The target is a DUF2218 domain-containing protein from Alphaproteobacteria.

Target sequence: MLKQTVTACGAKLACQVDWMGPKTGQMELDMPVSTSTVATAHASKYLQQLCKHWSHKFAVEFTAEHGRVPFSDTAEVTFAADANALHVTLSVAEPSQLERYETVVADHLKRFAFREELHITWNT

Starting antibody Fv, numbered sequentially along each chain: VH: QVQLVQSGAEVKKPGASVKVSCKAFGYTFTEYYIHWVRQAPGQGLEWVGWIDPEDGETNYAQKFQGRVTMTRDTSISTAYMELSRLRSDDTAVYYCARLTDGGTGLGIWGQGTMVTVSS VL: DIQMTQSPSSVSASVGDRVTIACRASESVSLDLNWYQQRPGKAPQLLIYAADILLSGVPSRFSGSGSGTDFTLTINSLQPEDFATYYCQQDFDAPHTFGGGTKLEIK

The two are predicted to dock like this:
């Protein structure tokens, strides 16, 4: 993957549309997602540290409030930070791989939260 | 077609500096980090650091901090690693490498540059 | 720094054998583990990245497994070209440390 471009890596819904089944008059998103709302007062700090950390591997794009990490053409994670929580959305085309990526995201996120215990619970 | 081509072997005395080059071909140079890895004769692989060619940001293994400088010249798609205050245990083959296409491991390697440090 | 320990440091095996090589990290590296093959006088070649993803063009007799701290490279039905030195590497945290290597020798 390219180091930094949302549009090139795209793992956008459009990039994954070819296995979403036959189109109707509207495209129905049938991609497995898993979400987590991680309570913390330091959401923006963790978002930026993690996105920066992954910049050597993935085409990451981020700000203090939003981040996107395309793991592949078929898997990505996005982050949204507010004052009270980090909102994590993981999108993975292969349902059998979802738990693997949940573990990856959780393991890497906890690496930066060495001063507090994060409670990460996934809602599939 | 994607390849990294390194400068030739160097023989140096202790206390000198060496600068190894790594020229990229067949891809957009600024889109991938360049890693440097060395291997002393008969020994294993040792990670030296990386450079982001886009903005020149670097990360060095602590053991090399203060002696290594990684730079790049994007106009000629070339990365450099300079190691100063050489000592005999810096004798090694120095590789540049980049991630494989579509993956996260180092799949593209230069041919290596032998640096020999001897009195 | 995360220490990577490979075992065994060397192994003698015959063509057709099954060989396993272990790699242990001093702290969790999640799935951020790569395997390389190096033949004498050559640059390393990537075999496996992200613990178990086989690089395109690498023979299917190679496989990787593990997560966290314990990882295994398996070679089923050794071929003459497989006699080389094998390295693991973590890329979870800088410095991206390598294991000490495992030399696979013909018996």
């Amino acid at each position: 993957m390219l180091k930094q471009t949302v549009t090139a890596c795209g793992a956008k819904l459009a990039c994954q549309v070819d296995w979403m089944g036959p189109k109707t008059g509207q495209m129905e998103l049938d991609m497995p997602v898993s979400t987590s709302t991680v309570a913390t007062a330091h959401a923006s700090k963790y978002l930026q540290q993690l996105c920066k950390h992954w910049s050597h591997k993935f085409a990451v794009e981020f700000t203090a409030e939003h981040g996107r990490v395309p793991f592949s053409d078929t898997a990505e994670v996005t982050f949204a930070a507010d004052a009270n929580a980090l909102h994590v959305t993981l999108s993975v085309a292969e349902p059998s791989q979802l738990e693997r990526y949940e573990t990856v995201v959780a393991d890497h996120l906890k690496r930066f939260a060495f001063r507090e215990e994060l409670h990460i619970t996934w809602n599939t | 077609q994607v390849q990294l081509v390194q400068s030739g072997a160097e023989v140096k005395k202790p206390g000198a500096s060496v600068k190894v080059s790594c020229k990229a071909f067949g891809y957009t140079f600024t889109e991938y980090y360049i890693h440097w890895v060395r291997q002393a004769p008969g020994q294993g692989l040792e990670w030296v650091g990386w450079i982001d060619p886009e903005d020149g940001e670097t990360n060095y293994a602590q053991k090399f901090q203060g002696r290594v400088t990684m730079t790049r010249d994007t106009s000629i798609s070339t990365a450099y690693m300079e190691l100063s205050r050489l000592r005999s245990d810096d004798t090694a083959v120095y590789y540049c490498a980049r991630l494989t296409d579509g993956g996260t491991g180092l799949g593209i390697w230069g041919q290596g540059t032998m640096v020999t440090v001897s009195s | 720094d995360i220490q990577m320990t490979q075992s065994p440091s060397s192994v003698s095996a015959s063509v057709g054998d099954r060989v396993t090589i272990a790699c242990r990290a001093s702290e969790s590296v999640s799935l951020d583990l790569n395997w390389y093959q190096q033949r004498p006088g050559k640059a390393p070649q990537l075999l496996i990245y992200a613990a178990d993803i086989l690089l395109s063009g690498v023979p299917s007799r190679f496989s990787g497994s593990g997560s966290g701290t314990d990882f295994t490279l398996t070679i089923n039905s050794l071929q003459p070209e497989d006699f080389a030195t094998y390295y693991c590497q973590q890329d979870f945290d800088a410095p991206h440390t390598f294991g000490g290597g495992t030399k696979l020798e013909i018996k």

All structures here are computer models, and the effects on binding are predicted from them rather than measured.

The first mutant is heavy-chain Y33D/G102S/T104S. Tyr33 rests against target Lys3, Ser55 and His56, Thr104 meets target Lys57 and Phe58, and Gly102 has no regular partner. The substitutions are predicted to destabilize the complex greatly. The binder shifts, and Asp33 pairs with target Lys12 and hydrogen-bonds to His56, while neither serine holds a contact. The new polar bonds probably fail to repay the lost packing.

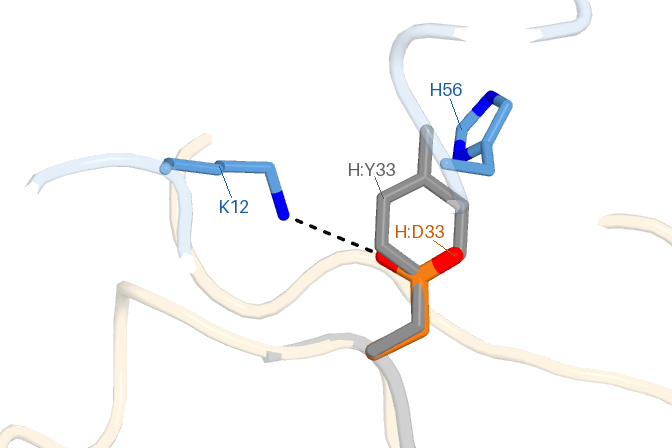
Heavy-chain Y33D near target Lys12 and His56, with the old binder overlaid on the new pose (old side chain gray, new orange, target residues blue). The close-ups each come from a single predicted structure, whose polar contacts are dashed; the text follows the consensus of the predictions, so the two can differ.

Light-chain L31Y/H96F changes a leucine lying on target Arg100 and Val104 and a histidine against target His56. This pair is predicted to stabilize the complex and becomes the incumbent, the design on which further mutants are built. In a shifted pose, both residues keep their partners, and Tyr31 also reaches target Thr103. Broader coverage of that helix, a less polar ring beside His56, or both may explain the gain.

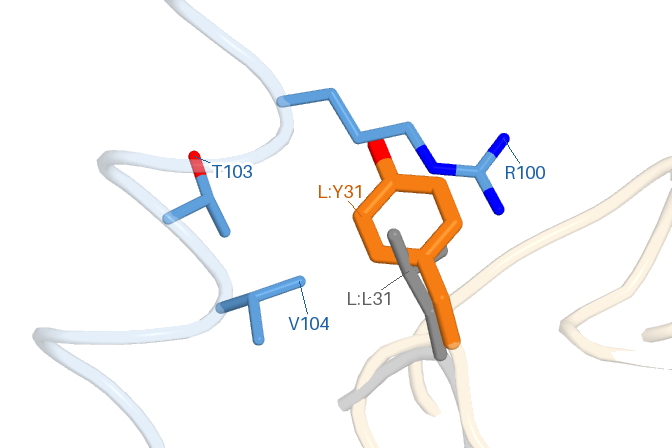
Light-chain L31Y with target Arg100, Thr103 and Val104.

Heavy-chain Y33D returns with light-chain S30R/F92R/D93V. Tyr33 has its original partners, and Ser30 hydrogen-bonds to target Asp107. Phe92 covers target His108 and Arg111 and makes a backbone hydrogen bond to His53, while Asp93 pairs with the same arginine. Strong destabilization is predicted, and no reliable pose emerges. Adding arginines and removing an acid near target Arg111 plausibly creates repulsion.

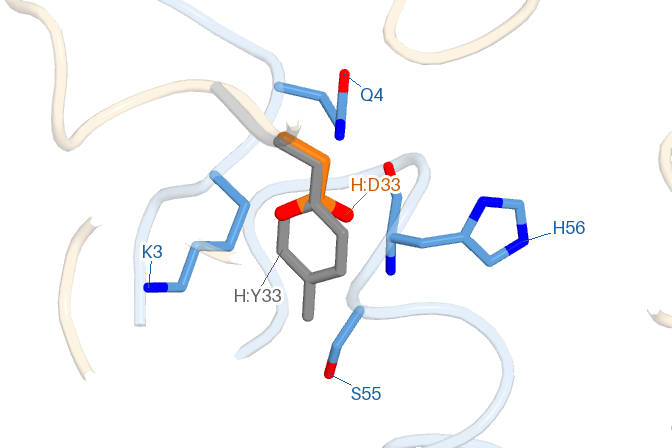
Heavy-chain Y33D overlaid on the incumbent's pose, near target Lys3, Gln4, Ser55 and His56.

Next, heavy-chain E31N/L99F accompanies light-chain S30D. Glu31 grazes target Leu2, Lys3 and Gln4, Leu99 sits against target Gln4 and Lys57, and Ser30 bonds to target Asp107. The mutant is predicted to destabilize the complex severely. Its placement is uncertain, but Asp30 could repel target Asp107, and Phe99 may be too bulky.

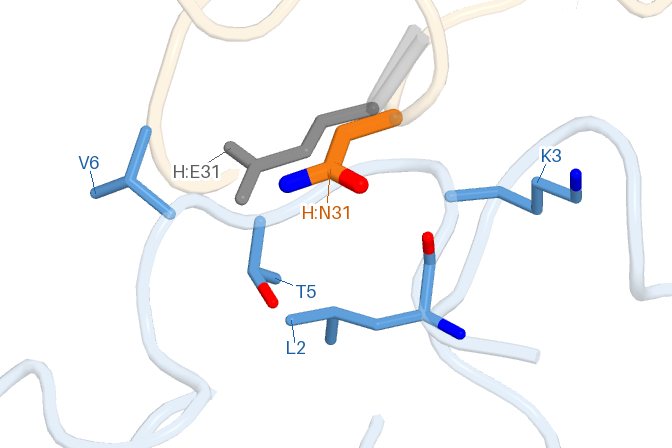
Heavy-chain E31N overlaid on the incumbent's pose, near target Leu2, Lys3, Thr5 and Val6.

Heavy-chain T30V/L99P replaces a threonine that brushes target Lys3 and the leucine on target Gln4 and Lys57. The prediction is a large destabilization. Val30 has no lasting contact and Pro99 only skims target His56, although the shifted binder gains salt bridges to target Lys52. Proline may both cost the leucine's packing and distort the base of CDR-H3.

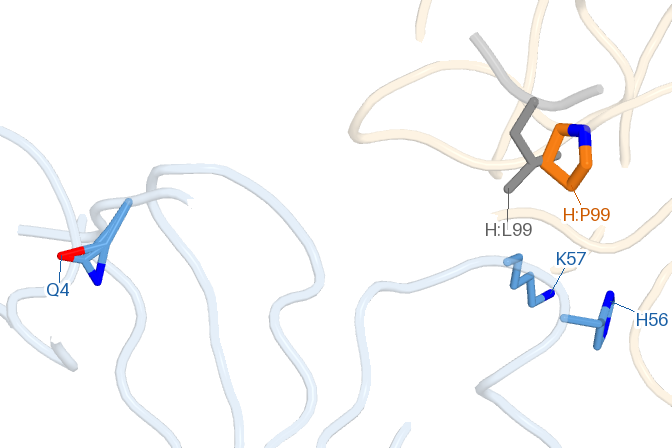
Heavy-chain L99P with target Gln4, His56 and Lys57.

Consider heavy-chain Y33W with light-chain Y31M/D32R/F96Y. Tyr33 and Phe96 both touch target His56, and Tyr31 covers target Arg100, Thr103 and Val104. Asp32 forms a salt bridge with target Lys57 and a hydrogen bond with His108. Together the substitutions are predicted to destabilize the complex greatly, leaving no dependable pose. The charge reversal beside target Lys57 is a reasonable suspect, though it is not isolated.

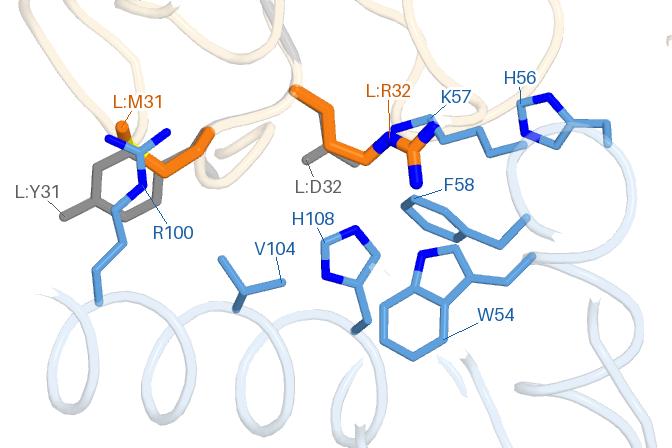
Light-chain Y31M/D32R overlaid on the incumbent's pose, with target residues including Lys57, Arg100, Val104 and His108.

Heavy-chain E31T/Y33L with light-chain F92D/F96Q alters the lightly engaged Glu31, two rings on target His56, and the ring over target His108 and Arg111. Predicted stability is essentially unchanged, so the incumbent stays. Leu33 still leans on target His56, while Thr31 and Gln96 make only glancing contacts. Asp92 hydrogen-bonds to target His53 and His108 and pairs with Arg111. These bonds may offset the lost packing and the hydrogen bonds that light-chain Ser30 and Asp32 give up as the binder moves.

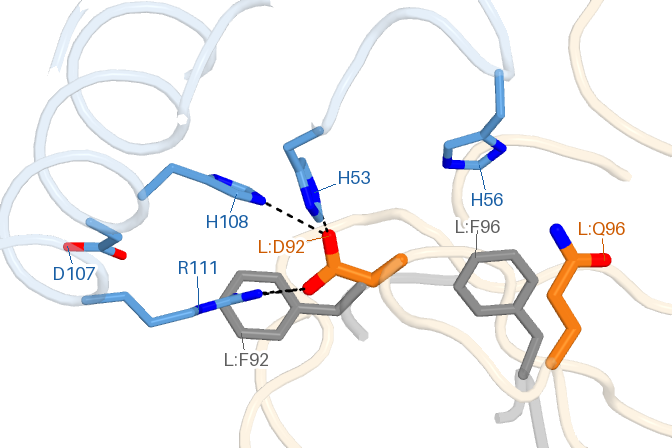
Light-chain F92D/F96Q with target His53, His56, Asp107, His108 and Arg111.

Another mutant joins heavy-chain Y32Q/W50G to light-chain D91Q/D93Y. Tyr32 touches target Gln4, Trp50 touches target His56, and the aspartates pair with target Lys57 and Arg111, respectively. This combination is predicted to destabilize the complex. The pose changes and both heavy-chain positions disengage. Gln91 stays on target Lys57 and Tyr93 lies against target Arg111 and Phe112, but neither can form a salt bridge, which may contribute to the loss.

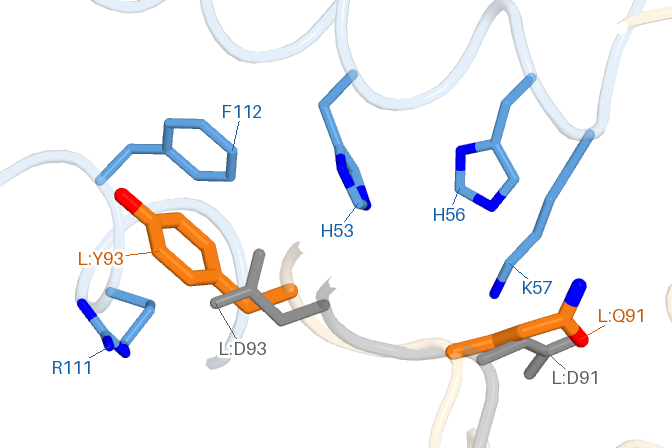
Light-chain D91Q/D93Y with target His53, His56, Lys57, Arg111 and Phe112.

Heavy-chain T104W with light-chain D32V replaces the threonine on target Lys57 and Phe58 and the acid linking target Lys57 and His108. The complex is predicted to be much less stable. In a shifted pose, Trp104 contacts target Phe58 and Phe71, bonding to the latter's backbone, and Val32 meets target Val104. The added hydrophobic contact apparently cannot replace the polar bonds lost at light-chain positions 32 and 30.

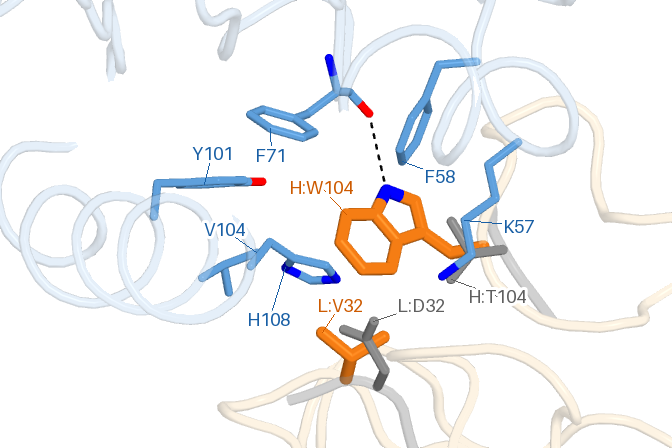
Heavy-chain T104W and light-chain D32V with target Lys57, Phe58, Phe71, Tyr101, Val104 and His108.

Now take heavy-chain Y32H/T104Y with light-chain F92R. Tyr32 contacts target Gln4, Thr104 target Lys57 and Phe58, and Phe92 target His53, His108 and Arg111. These substitutions are predicted to destabilize the complex sharply. No pose is trustworthy, but Arg92 would again bring positive charge toward target Arg111, and Tyr104 might crowd its neighbors.

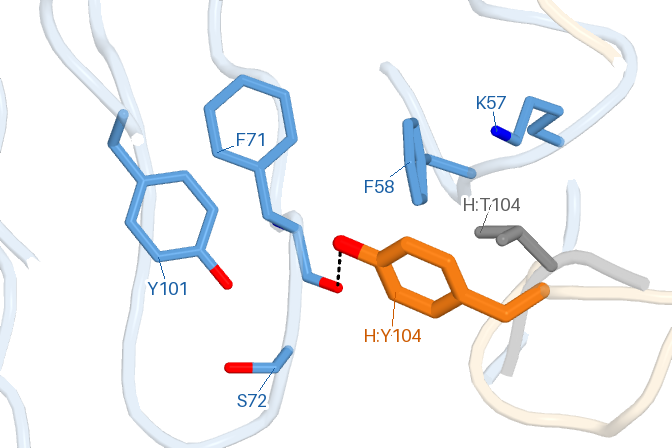
Heavy-chain T104Y with target Lys57, Phe58, Phe71, Ser72 and Tyr101.

Heavy-chain Y33H/D101R/T104S comes with light-chain L55Q. Tyr33 lies on target Lys3, Ser55 and His56 and Thr104 on target Lys57 and Phe58, whereas Asp101 and Leu55 lack consistent partners. The mutant is predicted to stabilize the complex, and all four substitutions carry forward. His33 keeps only target His56, Ser104 grazes target Lys57, and Arg101 and Gln55 remain unengaged. As the binder shifts, heavy-chain Gly103 gains a backbone-to-backbone hydrogen bond with target Lys57. That lysine loses its salt bridge to light-chain Asp32 and some contact with light-chain Asp91. This trade does not clearly explain the gain.

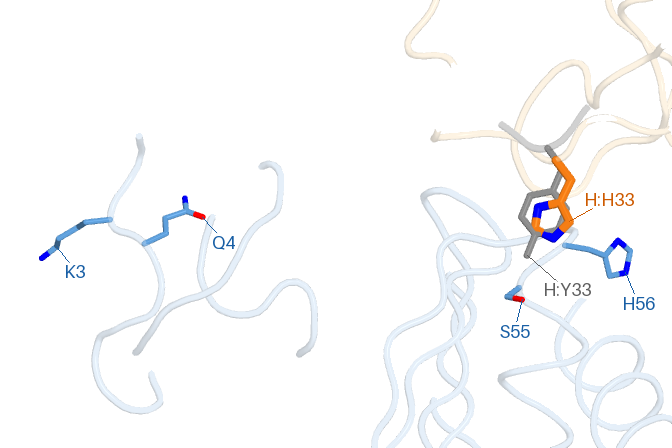
Heavy-chain Y33H with target Lys3, Gln4, Ser55 and His56.

In heavy-chain E31S/H33F/G102K, the outgoing Glu31 has no persistent contact, His33 touches target His56, and Gly102 skims target Lys57, Phe58 and Phe71. Stabilization is predicted, making this the incumbent. Phe33 covers target Ser55 and His56, Lys102 lies against target Phe58, and Ser31 stays free. The phenyl ring and the lysine's long aliphatic stem may each add useful packing.

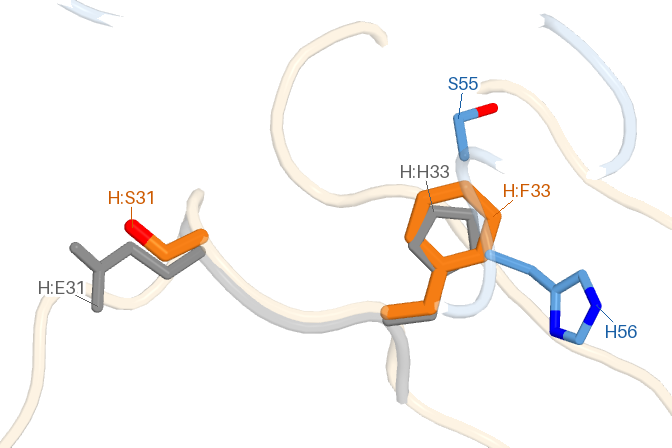
Heavy-chain E31S/H33F with target Ser55 and His56.

Heavy-chain F33Y/G103L is tried with light-chain F92Q/F96T. Phe33 and Phe96 contact target His56, Gly103 bonds to target Lys57, and Phe92 now spans target Asp107, His108 and Arg111. The set is predicted to destabilize the complex greatly. Tyr33 and Leu103 preserve the earlier contacts, and the leucine adds target Phe58, Phe71 and Ser72. However, Gln92 retains only its backbone bond to target His53, Thr96 disengages, and light-chain Ser30 leaves target Asp107. The light-chain losses probably outweigh the gains, which include a restored salt bridge from light-chain Asp32 to target Lys57.

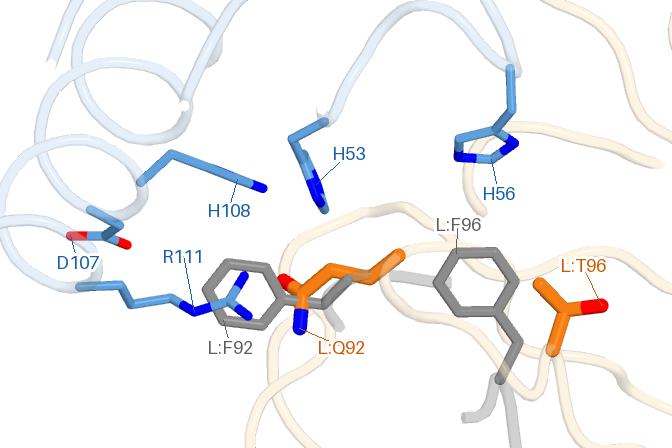
Light-chain F92Q/F96T with target His53, His56, Asp107, His108 and Arg111.

Light-chain Y31I/D32R exchanges the ring on target Arg100, Thr103 and Val104 and the acid bonded to target His108. Severe destabilization is predicted, with no well-defined pose. As before, Arg32 would face a basic neighborhood, and isoleucine probably covers less of the helix.

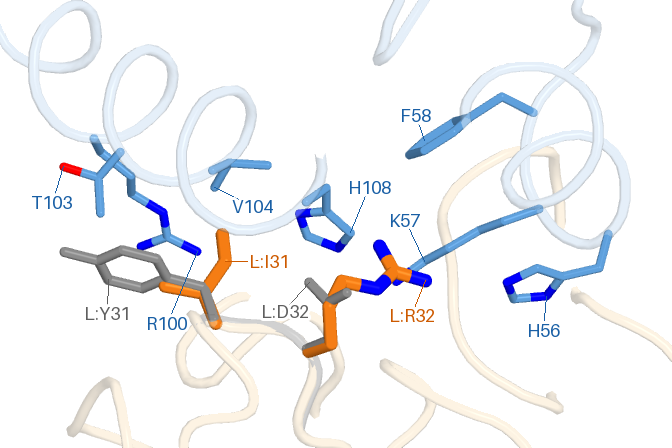
Light-chain Y31I/D32R overlaid on the incumbent's pose, with target residues including Lys57, Arg100, Thr103, Val104 and His108.

Heavy-chain L99T with light-chain D91F/F96R replaces the leucine against target Lys57, the acid paired with that lysine, and the ring on target His56. This mutant is predicted to destabilize the complex strongly. Its contacts cannot be assigned reliably, but removing an acid and adding a base near target Lys57 likely spoils the charge match.

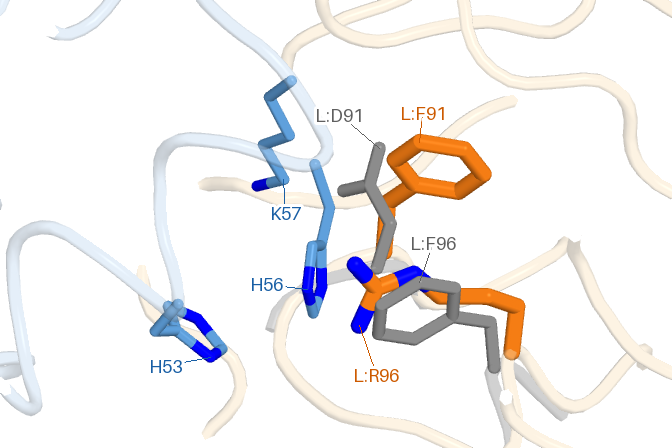
Light-chain D91F/F96R with target His53, His56 and Lys57.

Heavy-chain G103Y is combined with light-chain D32N/F92S/F96N. Gly103 bonds to target Lys57 and Asp32 to target His108, while Phe92 covers target Asp107, His108 and Arg111 and Phe96 meets target His56. The prediction is a far less stable complex, without a settled pose. Trading two rings for small polar groups plausibly removes too much packing, though the other substitutions may contribute.

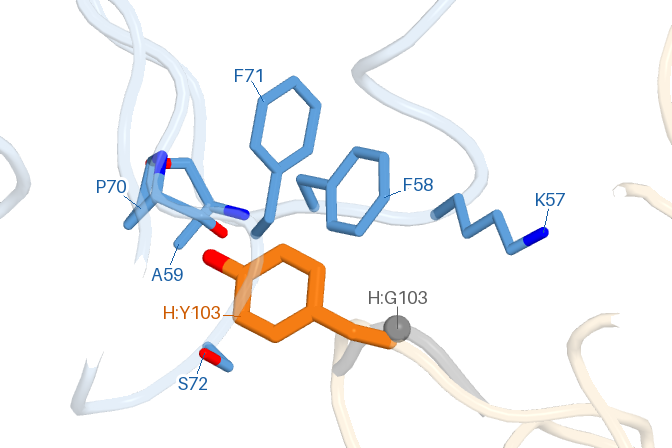
Heavy-chain G103Y overlaid on the incumbent's pose, near target Lys57, Phe58, Ala59, Pro70, Phe71 and Ser72.

The best design carries heavy-chain E31S/Y33F/D101R/G102K/T104S and light-chain L31Y/L55Q/H96F. Its interface is modelled with confidence, and its complex is predicted to be far more stable than the starting one.

Final sequence: VH: QVQLVQSGAEVKKPGASVKVSCKAFGYTFTSYFIHWVRQAPGQGLEWVGWIDPEDGETNYAQKFQGRVTMTRDTSISTAYMELSRLRSDDTAVYYCARLTRKGSGLGIWGQGTMVTVSS VL: DIQMTQSPSSVSASVGDRVTIACRASESVSYDLNWYQQRPGKAPQLLIYAADILQSGVPSRFSGSGSGTDFTLTINSLQPEDFATYYCQQDFDAPFTFGGGTKLEIK

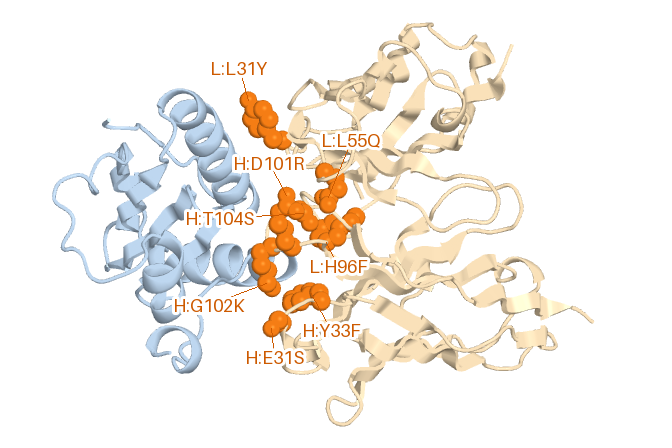
The final complex, with the target pale blue, the binder pale orange and side chains that differ from the start as orange spheres.

The predictions favor aromatic packing on the target's helices, supported by acids facing its basic residues. Because substitutions always come in groups, individual preferences are inferences. The favored rings are heavy-chain Phe33 and light-chain Phe96 at target His56, light-chain Tyr31 across target Arg100, Thr103 and Val104, and light-chain Phe92 over target Asp107, His108 and Arg111. Aspartate at light-chain 92 is tolerated in one combination, alongside heavy-chain Leu33 and light-chain Gln96.

Among polar contacts, the models favor light-chain Asp52, Asp91 and Asp93 opposite target Arg100, Lys57 and Arg111, and heavy-chain Asp55 and Glu57 opposite target Lys52. Light-chain Ser30 and Asp32 supply hydrogen bonds to target Asp107 and His108. Heavy-chain Leu99 and the Gly103 backbone hold target Lys57, with heavy-chain Lys102 on target Phe58.

The predictions argue against arginine at light-chain 30, 32, 92 or 96, against removing the acids at light-chain 32, 91 or 93, and against neutral polar residues at both light-chain 92 and 96. On the heavy chain, aspartate at 33, replacements of Leu99 and bulky residues at 103 or 104 appear only in mutants predicted to destabilize the complex, even when they add contacts.